Side-chain choices for a minibinder against a Curtobacterium immunity protein

How does a small protein grip a surface where acidic side chains lie among glycines, alanines and prolines? Carboxylates are costly to pull out of water, and small residues leave backbone exposed. This site belongs to a contact-dependent growth inhibition system immunity protein from Curtobacterium, approached here by a 77-residue minibinder. Every structure and binding outcome below is computed rather than measured.

Target sequence: MESSPPYPAFDSLMGGAFNQDWRDEWTSVDEVLSEAPADHPATRSALLSELLRIRETCSEADVVDLLESMGSGFRPEIDAHLNALGWVDRLVDRINALDATHE

Starting binder: SAAELRRVRERAVLATTVKVRGVRFVIYLVRDPDNILRVFYHVKGSDEVKELPIRVPATLPKEAFQQAIRELRELLQ

This is the structural model for those sequences.
């Protein structure tokens, strides 16, 4: 029986925007984050909720495994100089910054 | 049209931006009542929204985005 992924918005960000070929298209992590997550409130809300749950419930090793399952070309320590939980924190900060500028 | 894009954005369960051959696409996943994802896109900055011929179970949103990237790559050849 096939089930939904536990973090569909995060899975879609990492497997979509940061797909295996993302470095052929984008010049930096910051460039990707300037365009993704998309300007879509439902996606930003879902992503924030998922990231907060990950931060509250997952160890560093759990997040490493989660990222590996997503089929992303993104590697936190190499591409962002962060461990996996640090990447989660970075994304939370990004979404909160986007929400503050759209007040 | 702007109205059509607004409707797709409101209905979409997930969206992300991808870059394919230098072009920025916003991709939207819309879930139908049978729990199947339909896929729509527009070029960033345009209000012309189009549908891709993609149907994926709603349990596989990443697969929908990855199929969309492949379709868009082919369209740009």
């Amino acid at each position: 029986m096939e089930s939904s992924p536990p973090y569909p918005a995060f899975d879609s960000l990492m497997g979509g925007a940061f797909n295996q070929d993302w470095r052929d298209e984008w010049t930096s992590v910051d460039e990707v984050l300037s365009e993704a997550p998309a300007d879509h409130p439902a996606t930003r809300s879902a992503l924030l909720s998922e990231l907060l749950r990950i931060r509250e419930t997952c160890s560093e090793a759990d997040v490493v495994d989660l990222l590996e399952s997503m089929g992303s070309g993104f590697r936190p320590e190499i591409d962002a100089h962060l461990n996996a939980l640090g990447w989660v924190d970075r994304l939370v900060d990004r979404i909160n910054a986007l929400d503050a500028t759209h007040e | 049209s702007a109205a059509e894009l607004r409707r797709v954005r409101e209905r979409a369960v997930l969206a992300t931006t991808v870059k394919v051959r230098g072009v920025r696409f916003v991709i939207y996943l819309v879930r139908d009542p049978d729990n199947i994802l339909r896929v729509f896109y527009h070029v960033k900055g345009s209000d012309e929204v189009k549908e891709l011929p993609i149907r994926v179970p709603a349990t596989l949103p990443k697969e929908a985005f990855q199929q969309a990237i492949r379709e868009l790559r082919e369209l740009l050849q």

Each mutant is made from, and compared with, the working design, which is the best so far. All changes are in the binder.

1. What do L60P and Q66M do together? They are expected to make little difference and are set aside. Loop position 60 only grazes the target as either residue. In helix 2, Met66 gives up the glutamine's hydrogen bond to the backbone of target Gly15, while binder Phe65 gains contact with target Gly16.

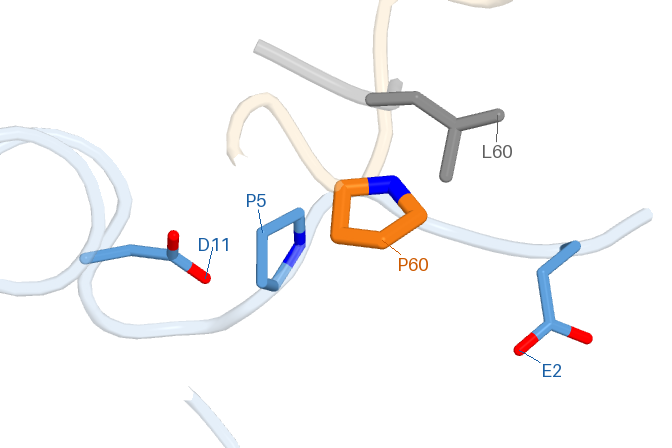
L60P near target Glu2, Pro5 and Asp11, with the old side chain gray, the new one orange and target residues blue. Only one of the repeated predictions is pictured each time, with dashes for its possible hydrogen bonds; some don't hold up in repeat predictions, and the text doesn't count them.

2. How does a mutant with L14Y and Q67A fare? It is expected to be a stronger binder and becomes the working design. Tyr14 in strand 1 rests against target Pro8 and Ala9, as leucine did, and position 67 makes no lasting contact either way. Binder Pro61 now meets target Pro8, but the contacts do not clearly explain the gain, and neither change can be credited alone.

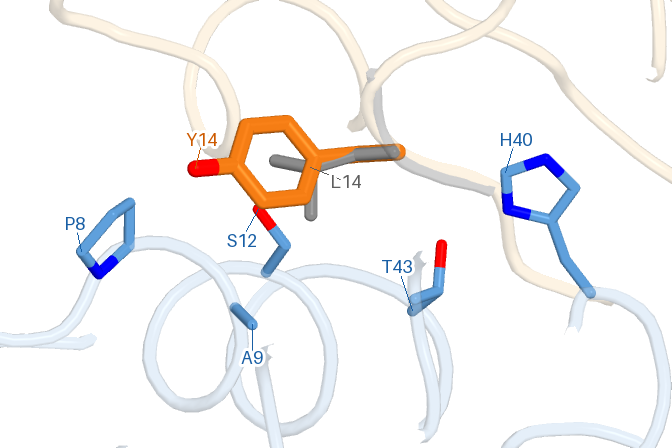
L14Y beside target Pro8, Ala9 and Ser12.

3. What about Q66R in helix 2? This is expected to hurt greatly, so Gln66 stays. Arginine loses the hydrogen bond to the backbone of target Gly15 and merely brushes Gly71, while binder Lys62 loses contacts with target Asp11 and Gly15. Mutant 1 lacked the same hydrogen bond at no net cost, so arginine's bulk or charge may be the trouble.

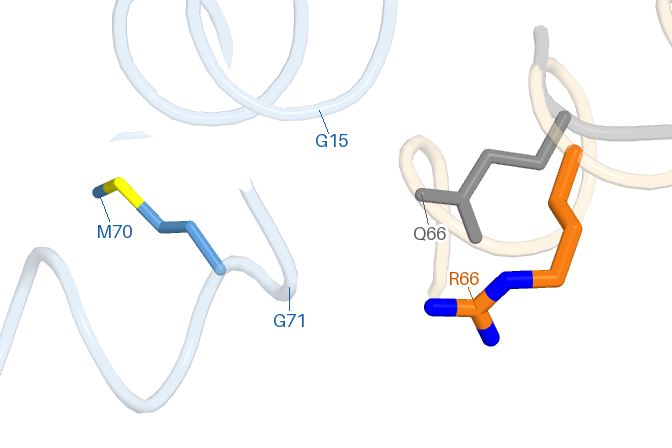
Q66R with target Gly15, Met70 and Gly71.

4. Does R21Y alter the picture? Binding is expected to stay about level, and Arg21 remains. This loop residue bonds to target Glu25 through its own backbone, which tyrosine can do equally well.

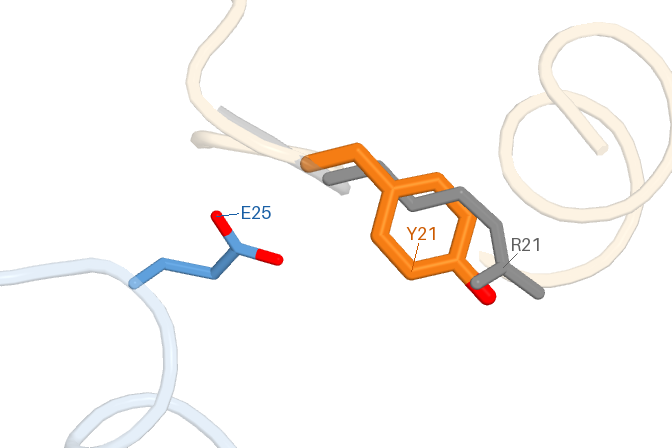
R21Y next to target Glu25.

5. What follows from K19G with E63D? The mutant is expected to be a weaker binder and is dropped. Lys19 in strand 1 lay along target Glu25 and Trp26, bonded to the Glu25 backbone and paired with Glu31; glycine keeps only faint contact. That loss probably outweighs any relief at position 63, which no longer holds a negative charge near target Asp11.

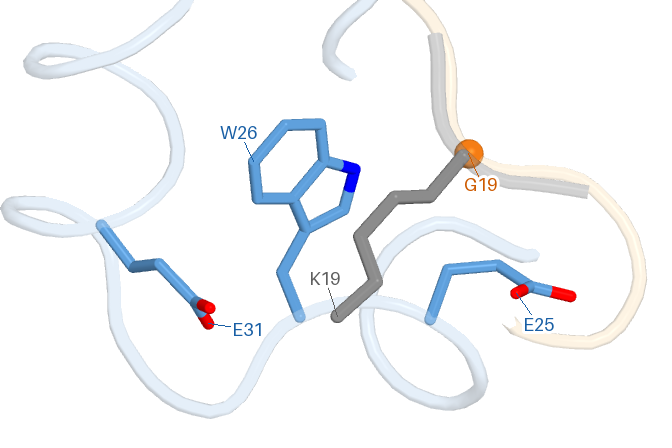
K19G among target Glu25, Trp26 and Glu31.

6. And K19D with L60V? This pair is expected to hurt badly and is not kept. Asp19 still lies against target Glu25 and Trp26, but brings a negative charge to an acidic patch and loses the lysine's polar bonds. Repulsion is a plausible cause, though Val60, which has no stable target contact, may contribute.

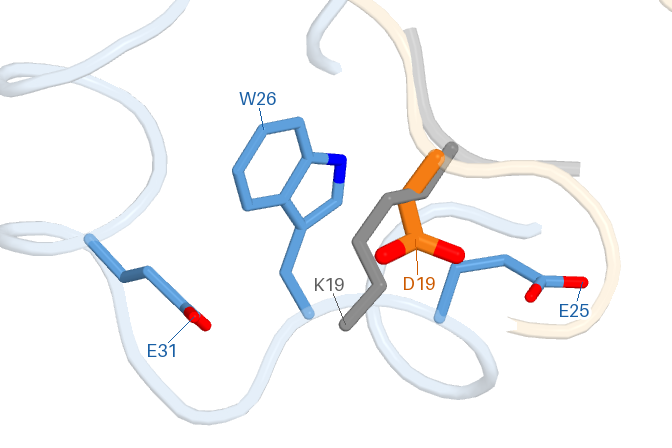
K19D facing target Glu25, Trp26 and Glu31.

7. How does helix 2 take F65H? The result is expected to be a weaker binder, so Phe65 stays. Histidine keeps the contact with target Ser12, adds a hydrogen bond to it and reaches Gly16, but binder Lys62 loses its hold on target Asp11 and Gly15. The new bond may not repay the cost of burying a more polar ring.

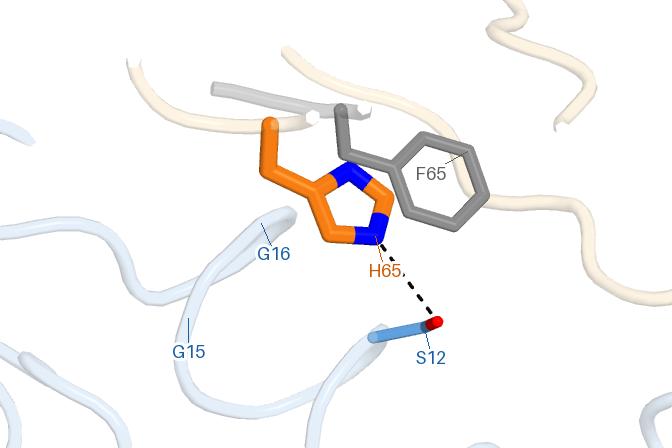
F65H by target Ser12, Gly15 and Gly16.

8. What happens with V18W and V20K in strand 1? Together they are expected to hurt severely, and both valines stay. Val18 skimmed target Gly16, Ala17 and Trp26; tryptophan only skims Gly16 and Asn19. Lys20 engages target Glu25 no better than valine did. Valine suits a strand, so the changes may disturb the binder's shape, but their effects cannot be separated.

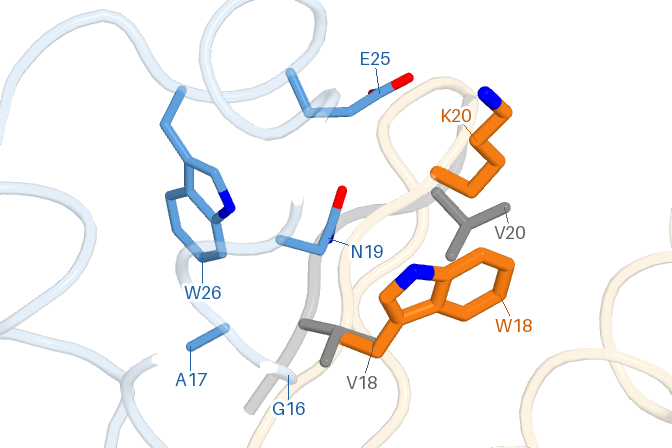
V18W and V20K with target Gly16, Asn19, Glu25 and Trp26.

9. Where do T16D and G22P lead? Their net effect is expected to be negligible, and neither is adopted. Thr16 in strand 1 hardly reached the target, whereas Asp16 meets target Ala36 and Pro37 and bonds to the Ala38 backbone. Pro22, lacking an amide hydrogen, loses the glycine's backbone bond to target Glu25. Gain and loss may cancel.

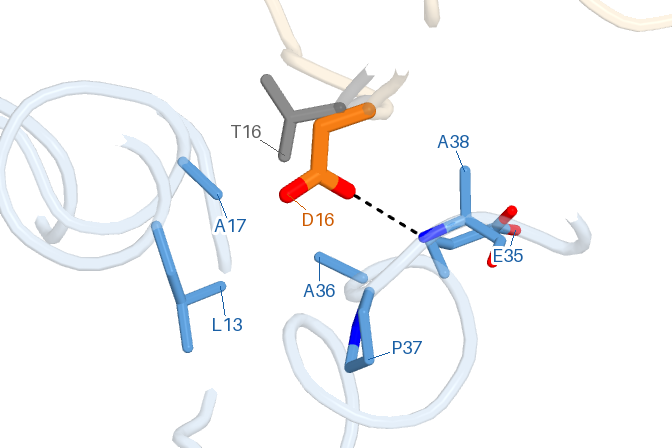
T16D near target Ala36, Pro37 and Ala38.

10. What does T16L do? It is expected to help greatly and joins the working design. Where threonine grazed target Ala17 and Ala36, leucine nestles against Ser12, Leu13 and Ala36. Binder Thr17 also gains a backbone-to-backbone hydrogen bond with target Ala36. Filling this largely nonpolar space seems to outweigh the lost links from binder Arg9 to target Asp39 and from binder Lys44 to target Glu35.

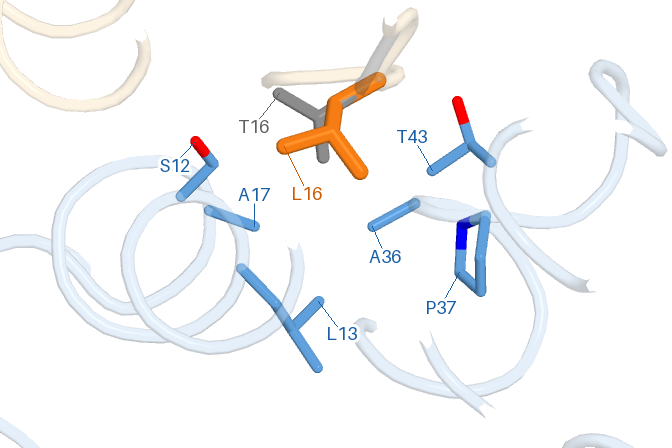
T16L among target Ser12, Leu13 and Ala36.

11. How about T17F, one residue along? This mutant is expected to be a much weaker binder and is discarded. Phenylalanine keeps the backbone pairing with target Ala36 and leans on Trp26 and Glu35, but has no hydroxyl to bond to the Glu35 backbone. Binder Arg24 also stops resting against that glutamate, suggesting that the ring crowds a spot suited to a small polar group.

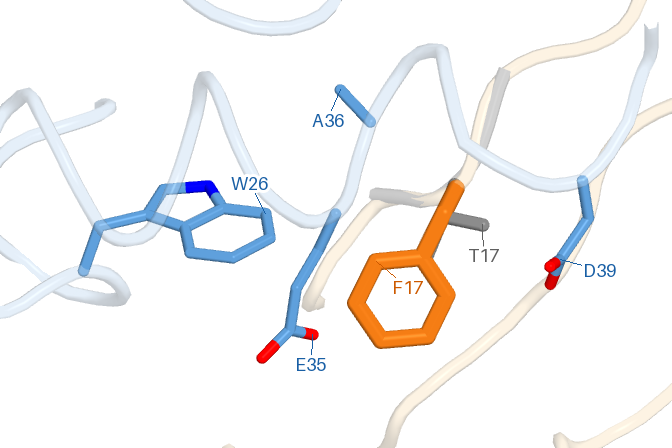
T17F beside target Trp26, Glu35 and Ala36.

12. What comes of K62H in helix 2? It is expected neither to help nor to hurt, and Lys62 remains. Histidine preserves contact with target Asp11, Gly15 and Met70, trades the Asp11 salt bridge for hydrogen bonding, and loses the bonds to the Ser69 and Met70 backbones. A full positive charge appears dispensable here.

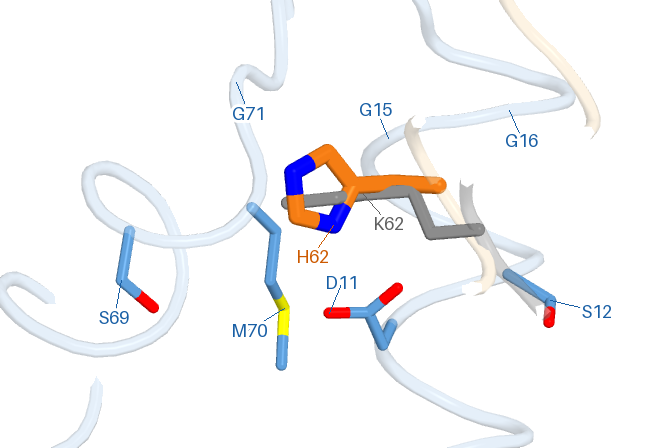
K62H with target Asp11, Gly15, Ser69 and Met70.

13. Does R73Y matter? Predicted binding is about the same, so Arg73 stays. Its salt bridge with target Asp21 gives way to a hydrogen bond from tyrosine to target Glu25, apparently an even exchange.

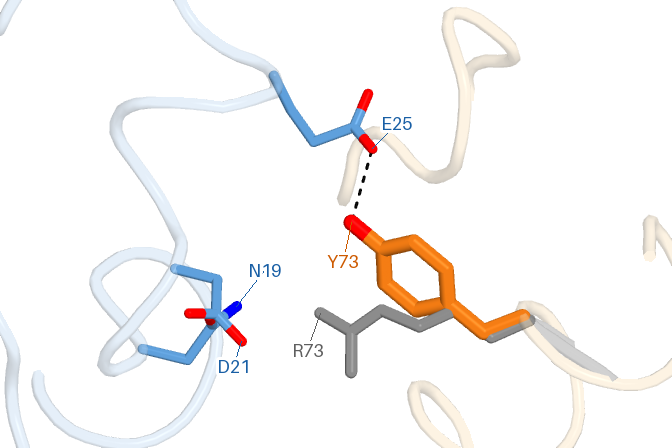
R73Y near target Asn19, Asp21 and Glu25.

14. What is the effect of F65S? The change is expected to hurt and is left out. Serine scarcely reaches target Ser12, where the phenyl ring rested. Taken with the histidine result, this suggests that the position prefers a large nonpolar side chain.

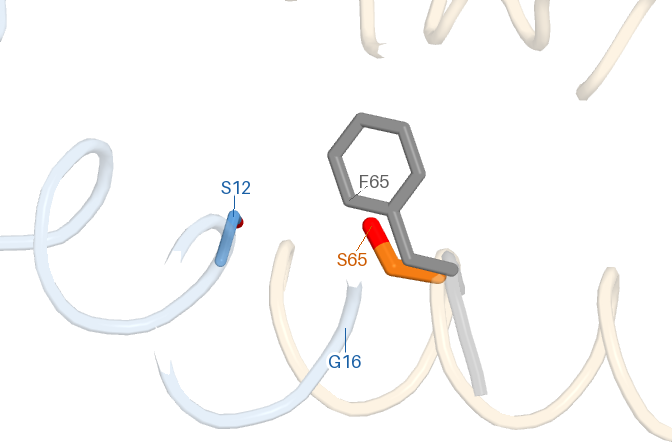
F65S opposite target Ser12 and Gly16.

15. How do R9H and G22Y play out? The mutant is expected to bind much as before and is not carried forward. His9 in helix 1 keeps its backbone bond to target His40, settles against that residue and bonds to the backbone of target Asp39. Tyr22 loses the glycine's bond to target Glu25, perhaps offsetting those gains.

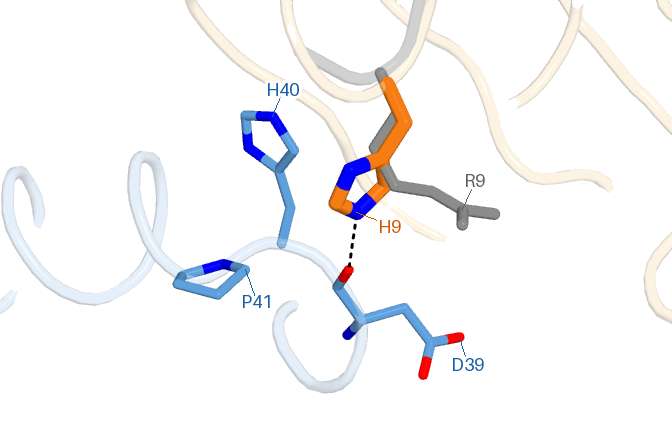
R9H by target Asp39, His40 and Pro41.

16. What of Y14L with L75R? The pair is expected to be roughly neutral, leaving the working design unchanged. Leu14 touches target Ala9 and Thr43 instead of Pro8 and Ala9, while position 75 has no persistent partner either way. Tyrosine therefore does not seem essential at 14 in this setting.

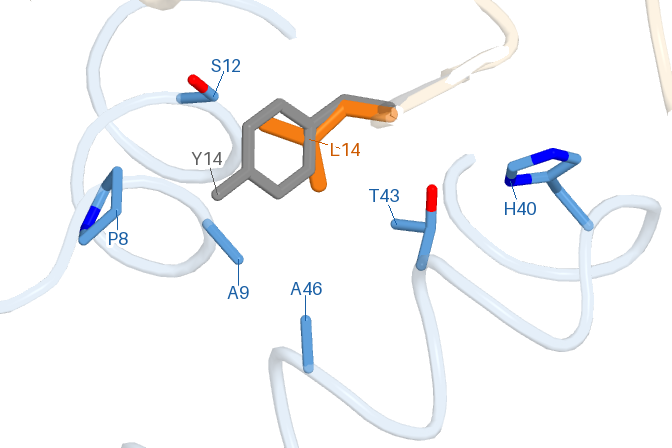
Y14L with target Pro8, Ala9 and Thr43.

The best design overall is mutant 10, carrying L14Y, T16L and Q67A. It is expected to be a far stronger binder than the start, and its interface is predicted with confidence.

Final binder: SAAELRRVRERAVYALTVKVRGVRFVIYLVRDPDNILRVFYHVKGSDEVKELPIRVPATLPKEAFQAAIRELRELLQ

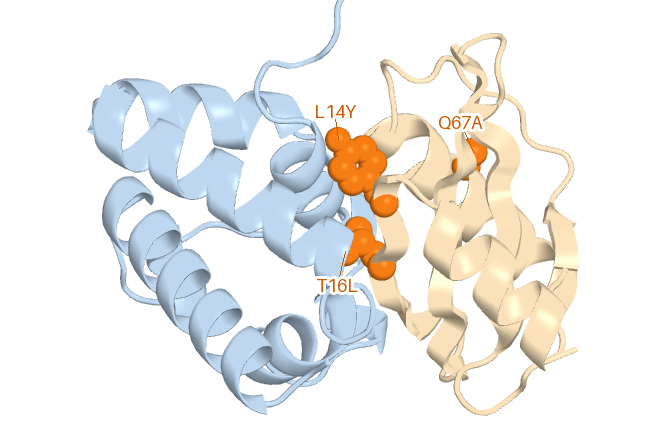
The whole final complex, with the target pale blue, the binder pale orange and the side chains from L14Y, T16L and Q67A as orange spheres.

What, then, does this target want? Along binder strand 1, the predictions favor a nonpolar leucine at 16 against target Leu13 and Ala36, a small hydrogen-bonding threonine at 17, and lysine at 19 beside target Glu25 and Trp26. Binder Arg24, never varied, pairs with target Glu31 and Glu35. Binder Tyr14 and Ala67 are favored as a pair, with their separate shares unknown. In helix 2, the predictions favor phenylalanine at 65 over target Ser12, glutamine over arginine at 66, and lysine or histidine at 62 to engage target Asp11. Binder positions 9, 21, 22 and 73 look more tolerant. The predictions argue against phenylalanine at 17, histidine or serine at 65 and, on the evidence of paired changes, glycine or aspartate at 19 and tryptophan at 18 combined with lysine at 20.